User: The target is UPF0122 protein HMPREF1253_1504 from Peptoniphilus.

Target sequence: MLEDVFKMNMLLDYYGDLLSEKQRKSMKLYYNFDYSLNEIAEDLNISKQAVSENLKRGEQNLEEFEDKLQLIKSRKFTEQKNKRLKILFEELKKNSKDIDLVTLNKIYDELFNGEVTDGI

Starting minibinder: MSENLKKLKSAVKIFQKAIEADADSDDDDDEKKKRYKVFFKIINDFFFPFLKQSAKSDADDEEIEEAKKLYQEAAELFKKAQ

A model of the two together, with the target as the first chain:
């Protein structure tokens, strides 16, 4: 149960903007705010059947998006690679003689203090 | 490289389906445009790295032409949806 909610919140973070407005609203209330179907229906002024349909279709869409686009999988792979690179960067800094620390720190800032891209 | 082309194909198909579904939707036009911008950003993120890698490899002209065709289709859909 907690892992399922965690999964859907992760999918919403990456793909929520790709859902229709109606699907996104119901999905966020359910998964982000732990609303019941009745509470969502009342809050959005729609039928409980419409809420159930929005959640079902939203969940299916989010799962299809990750199955086909794999943005979460790719992000996790890049994060693991960056973690390894930071360790290697510190080893280089620690174990090298006569290294230009100013330039090395600039390289670190370019690699890790911006958003991670497909450029690594 | 074929993996990036596969993802590009999937992203373009999903974008086309979203536009078709929105033809009968009463969603706000500004919300639809935001969604399409996100789709097109994803398409760009698959297409341009694919071209960059393909230029270095010189490997697969047929895949390059397919990717360009997919991108042109996506760009035309995006332009019409503005």

Expert: Every structure here is a prediction, and calculation, not experiment, decides whether an edit strengthens, weakens or maintains binding.

User: The first step is K7S+E31I+R35A. Binder K7 hydrogen-bonds to target S74, E31 forms a salt bridge with target R24, and R35 lies against target L18 and L19, bonding to the L19 backbone. What happens?

Expert: Predicted binding is far weaker, with no reliable docking. Several polar links are removed together, so no single edit can be blamed.

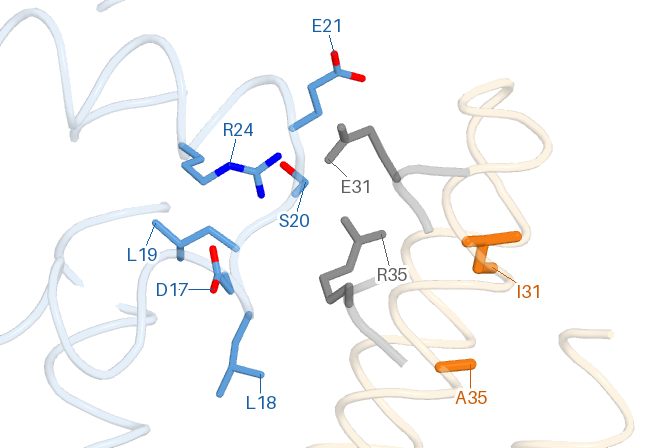
R35A+E31I overlaid on the parent's pose near target L18, L19, E21 and R24, with old side chains gray, new ones orange and target residues blue. Here and below, any dashes link polar atoms that lie close in one sampled model; the description keeps to bonds found in a majority of the models.

User: What about R35I+D45H, in the binder's second helix? R35 reaches target L18 and L19, while D45 has no lasting contact.

Expert: It underperforms badly in silico and finds no convincing pose. Isoleucine cannot supply arginine's side-chain hydrogen bond, a plausible cause, though D45H may contribute.

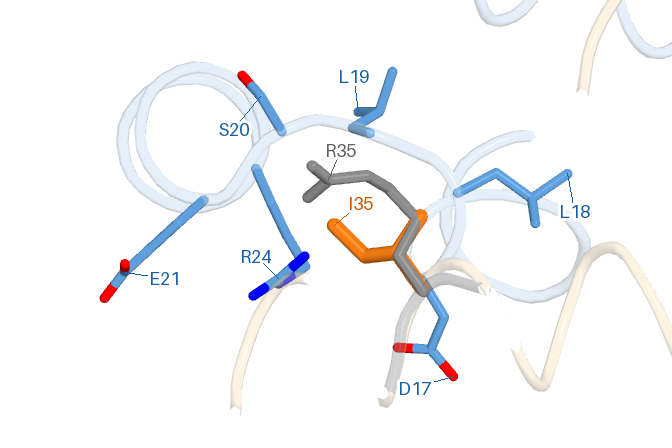
R35I overlaid on the parent's pose near target L18, L19 and S20.

User: Binder loop residue D27 touches target E21 and hydrogen-bonds to its backbone, with their negative charges close together. How does D27K fare?

Expert: Predicted affinity decreases sharply, and the placement becomes uncertain. The backbone bond may matter more than the repulsion, and lysine also brings positive charge toward target K22.

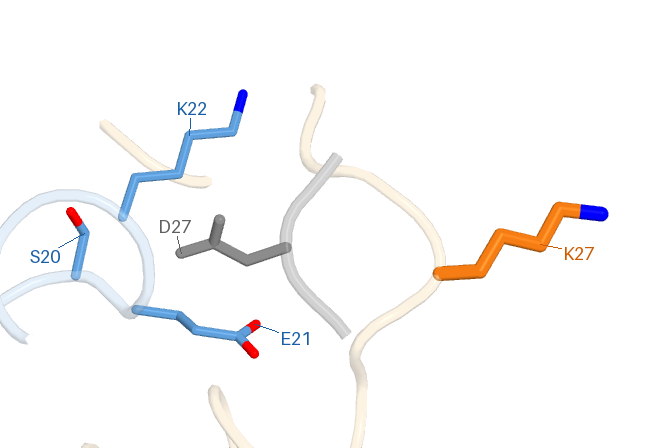
D27K overlaid on the parent's pose near target E21 and K22.

User: And K7V, replacing the first-helix lysine that bonds to target S74?

Expert: The calculation strongly disfavors it, giving no dependable complex. Valine is short and its side chain cannot hydrogen-bond, so a polar anchor is probably lost.

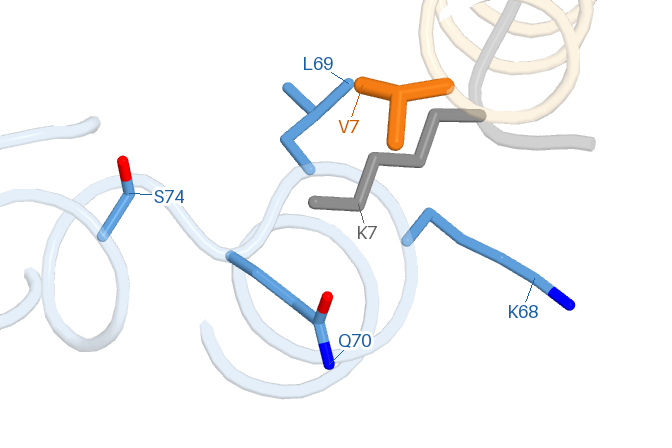
K7V near target L69, Q70 and S74.

User: P49, in the binder's second helix, has no steady partner on the target. What does P49N do?

Expert: Predicted binding is about the same, and the parent stays. N49 makes no regular contact either, which likely explains the indifference.

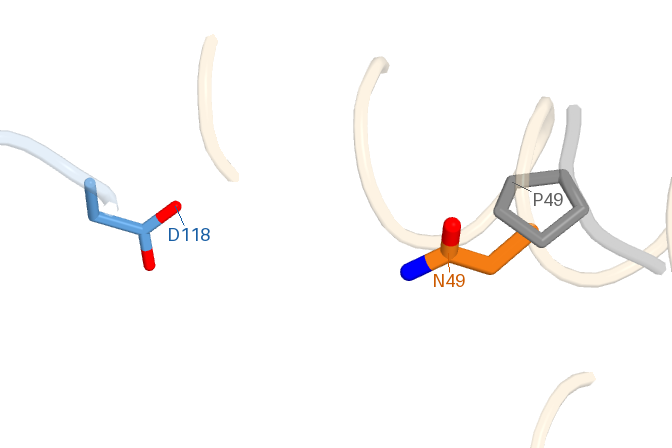
P49N near target D118.

User: How about K7R, again at the residue bonded to target S74?

Expert: It outperforms the parent in silico and takes its place. R7 hydrogen-bonds to the backbone of target L69 instead. Arginine's longer reach and flat array of donors may suit that backbone carbonyl.

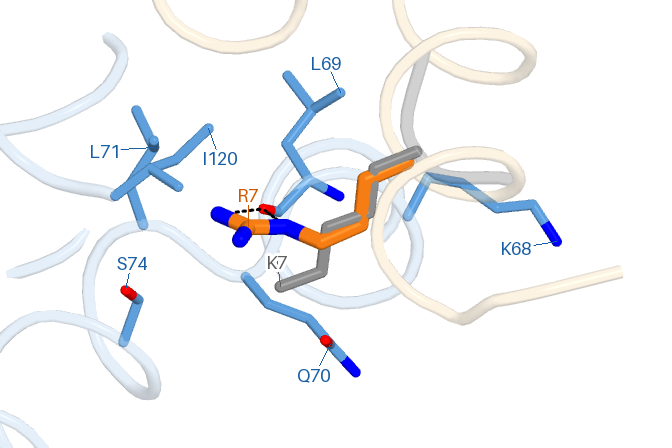
K7R near target L69, Q70 and S74.

User: Next is D27L+R35Q+D45Q. Binder D27 and R35 bond to the backbones of target E21 and L19, respectively, and D45 grazes target I120.

Expert: Predicted affinity falls steeply, with no trustworthy pose. Leucine cannot hydrogen-bond through its side chain and glutamine is shorter than arginine, so both backbone links may be lost.

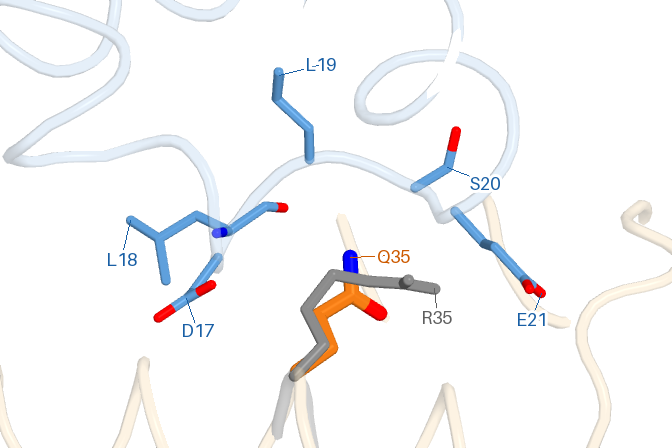
R35Q overlaid on the parent's pose near target L18, L19 and S20.

User: What of R7K+V38Q+F46H? Binder R7 bonds to target L69, V38 rests on D17 and L18, and F46 sits against L69, L71 and I120.

Expert: This is heavily disfavored by the calculation, and docking is unresolved. Lysine allowed a pose in the starting design, so suspicion falls on the polar side chains now facing the target's leucines.

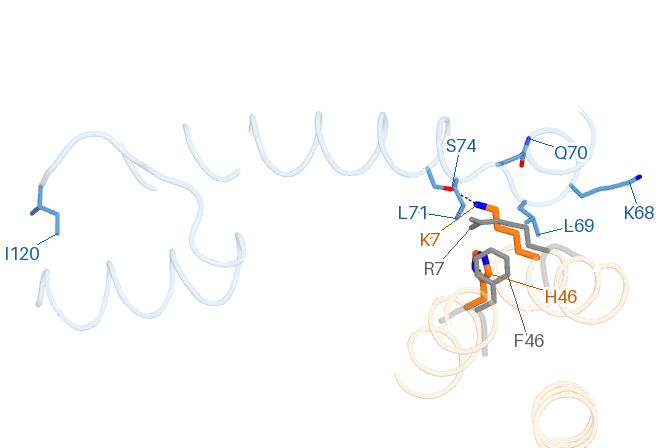
R7K+F46H near target L69, L71, S74 and I120.

User: Binder S10 touches target K68, and F46 covers target L69, L71 and I120. What comes of S10Y+F46Y?

Expert: Predicted binding is much weaker, without a settled pose. A large ring replacing serine may crowd K68, or the added hydroxyl at 46 may sit poorly among hydrocarbons.

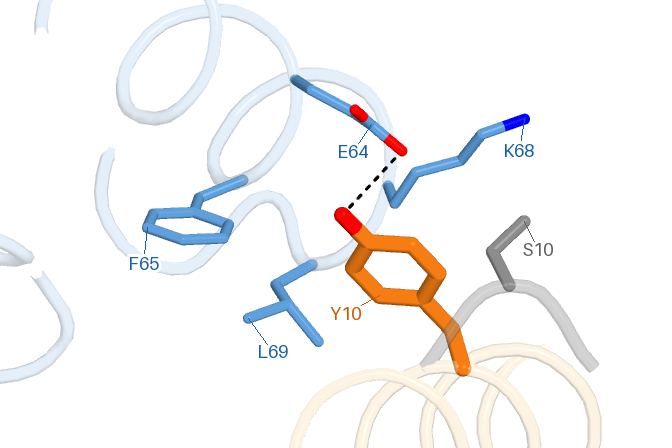
S10Y near target E64, F65, K68 and L69.

User: And I14F+R35Q? Binder I14, in the first helix, contacts target F65, K68 and L69, while R35 holds L18 and the L19 backbone.

Expert: The pair greatly underperforms in silico, and no clear arrangement emerges. Every variant lacking R35 has done so thus far, but always alongside other edits.

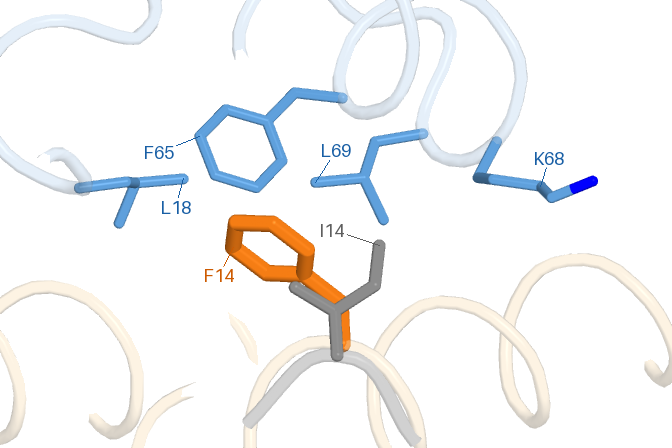
I14F overlaid on the parent's pose near target F65, K68 and L69.

User: Consider F46P+P49V+A75V. Binder F46 meets target L69, L71 and I120, P49 touches I120 in this parent, and third-helix A75 has no stable contact.

Expert: Predicted affinity decreases a great deal, with no credible docking. Proline removes the ring and can kink a helix, making F46P a reasonable but unproven suspect.

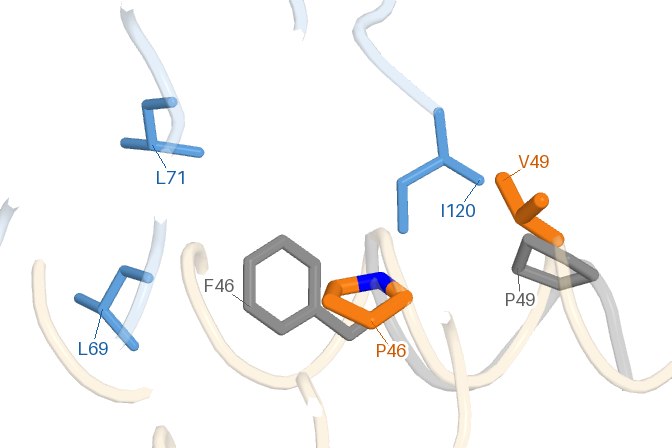
F46P+P49V overlaid on the parent's pose near target L69, L71 and I120.

User: How does D28N+F46W do? Binder loop residue D28 only brushes target E21, and F46 lies on L69, L71 and I120.

Expert: The calculation disfavors it by a wide margin and cannot place the binder reliably. Tryptophan may be too bulky here, although the loop edit could also matter.

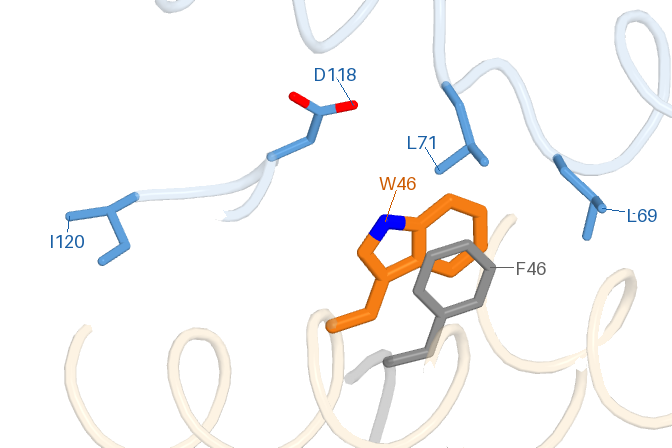
F46W near target L69, L71 and I120.

User: What about I14F+K34R? Binder I14 touches target F65, K68 and L69, and second-helix K34 has no consistent partner.

Expert: Predicted binding is stronger, and this becomes the parent. F14 keeps those neighbors and adds target E64. R34 forms a salt bridge and a backbone hydrogen bond with target D17, despite nearby R24, and binder R35 gains a bond to the L18 backbone. Either edit could drive the gain. Since F14 can fit, R35Q looks the likelier problem in I14F+R35Q.

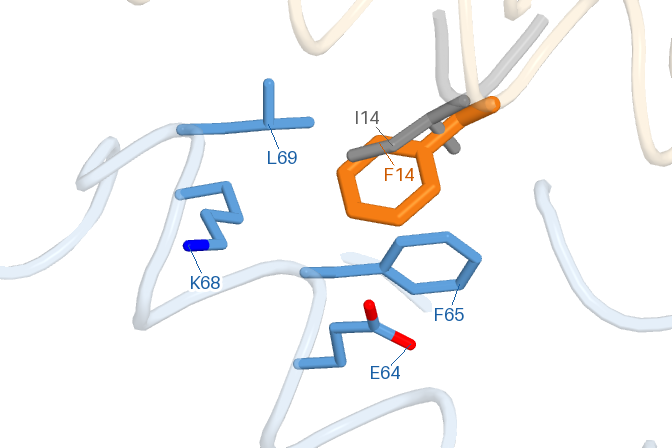
I14F near target E64, F65, K68 and L69.

User: Binder R7 hydrogen-bonds to the backbone of target L69. What does R7F give?

Expert: It underperforms severely in silico, with no firm pose. Together with K7V, this suggests the position needs a long, positive hydrogen-bond donor, which hydrophobic bulk cannot replace.

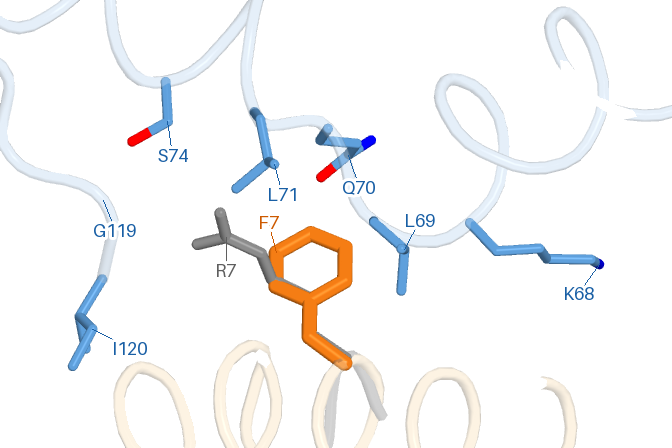
R7F overlaid on the parent's pose near target L69, Q70 and S74.

User: And F14Y, where the binder's ring lies against target E64, F65, K68 and L69?

Expert: Predicted affinity decreases markedly. Y14 keeps those contacts and hydrogen-bonds to E64, while binder D27 and I42 pick up packing against target E21 and L71. However, binder D26 loses its salt bridge with target K22, and R35 loses its L18 backbone bond and L19 packing. Accommodating the hydroxyl may shift the binder at the expense of these distant links.

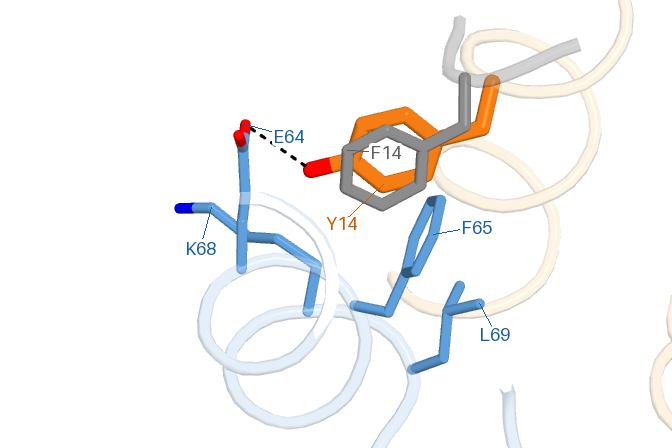
F14Y near target E64, F65, K68 and L69.

User: Next is E3L+F46L+D61Q. Binder E3 skims target Q70, F46 rests on L69 and L71, and D61 makes no sustained contact.

Expert: Predicted binding is essentially unchanged, so the parent is kept. L3 still skims Q70, Q61 stays out of contact, and L46 leans on target I120 instead of the leucines. A moderately sized hydrophobic side chain seems enough at 46.

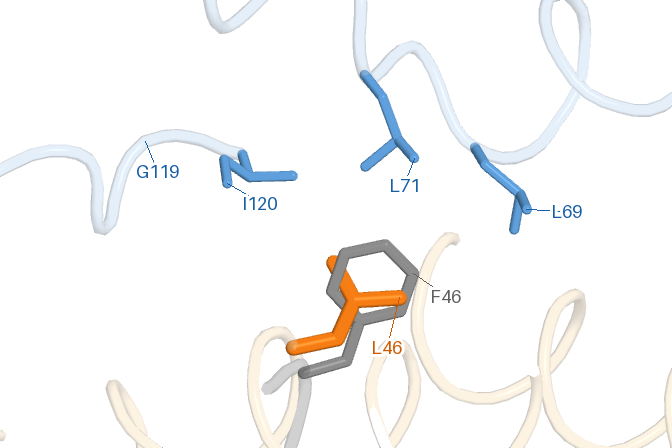
F46L near target L69, L71 and I120.

User: How about E31A+K37S+V38A, all in the second helix? Binder E31 touches target E21 and pairs with R24, K37 has no regular contact, and V38 lies on D17 and L18.

Expert: The calculation favors it, and it becomes the parent. A31 still touches E21 but gives up the salt bridge, A38 contacts only D17, and S37 has no steady partner. Binder F39 now reaches target F65, and D27 no longer holds its charge close to E21. Smaller side chains and less repulsion may let the helix seat better, though the edits' shares are unknown.

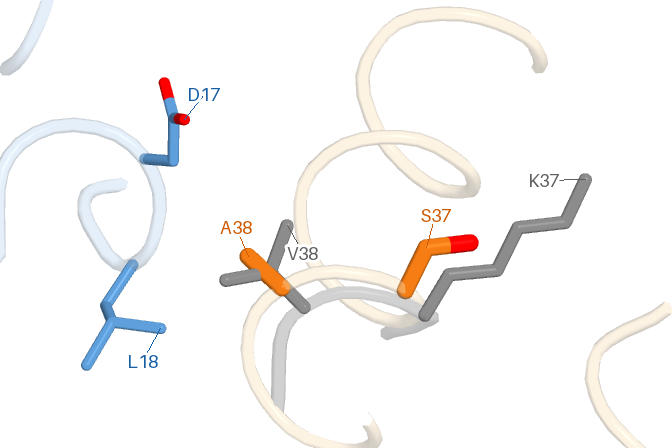
V38A+K37S near target D17 and L18.

User: Which design comes out best overall?

Expert: That one, carrying K7R+I14F+E31A+K34R+K37S+V38A. Its predicted binding is far stronger than the starting design's, and its interface is modelled with confidence.

Final sequence: MSENLKRLKSAVKFFQKAIEADADSDDDDDAKKRRYSAFFKIINDFFFPFLKQSAKSDADDEEIEEAKKLYQEAAELFKKAQ

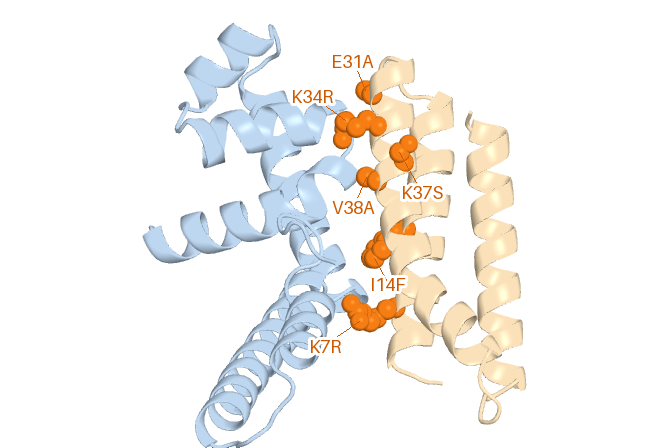
The final complex, with the target pale blue, the binder pale orange and side chains that differ from the start as orange spheres.

User: What does this target want from a binder?

Expert: The predictions favor a hydrophobic center with polar anchors at its edges. Binder F14, F39, I42 and F46 cover target L18, F65, L69 and L71. Phenylalanine suits position 14, and leucine appears tolerable at 46.

At one edge, position 7 does best with arginine, bonding to the target's L69 backbone. At the other, binder D27 and R35 bond to the backbones of target E21 and L18, and D26 pairs with K22. Binder R34 also forms a salt bridge, with target E21 rather than D17 in the final model. Small residues fit at 31 and 38, on evidence from a combined step.

The predictions argue against valine or phenylalanine at 7, tyrosine at 14 and lysine at 27, each tested alone. Less certainly, because other edits came along, they discourage replacing R35, putting tyrosine at 10 or glutamine at 38, and using a polar ring, tryptophan or proline at 46.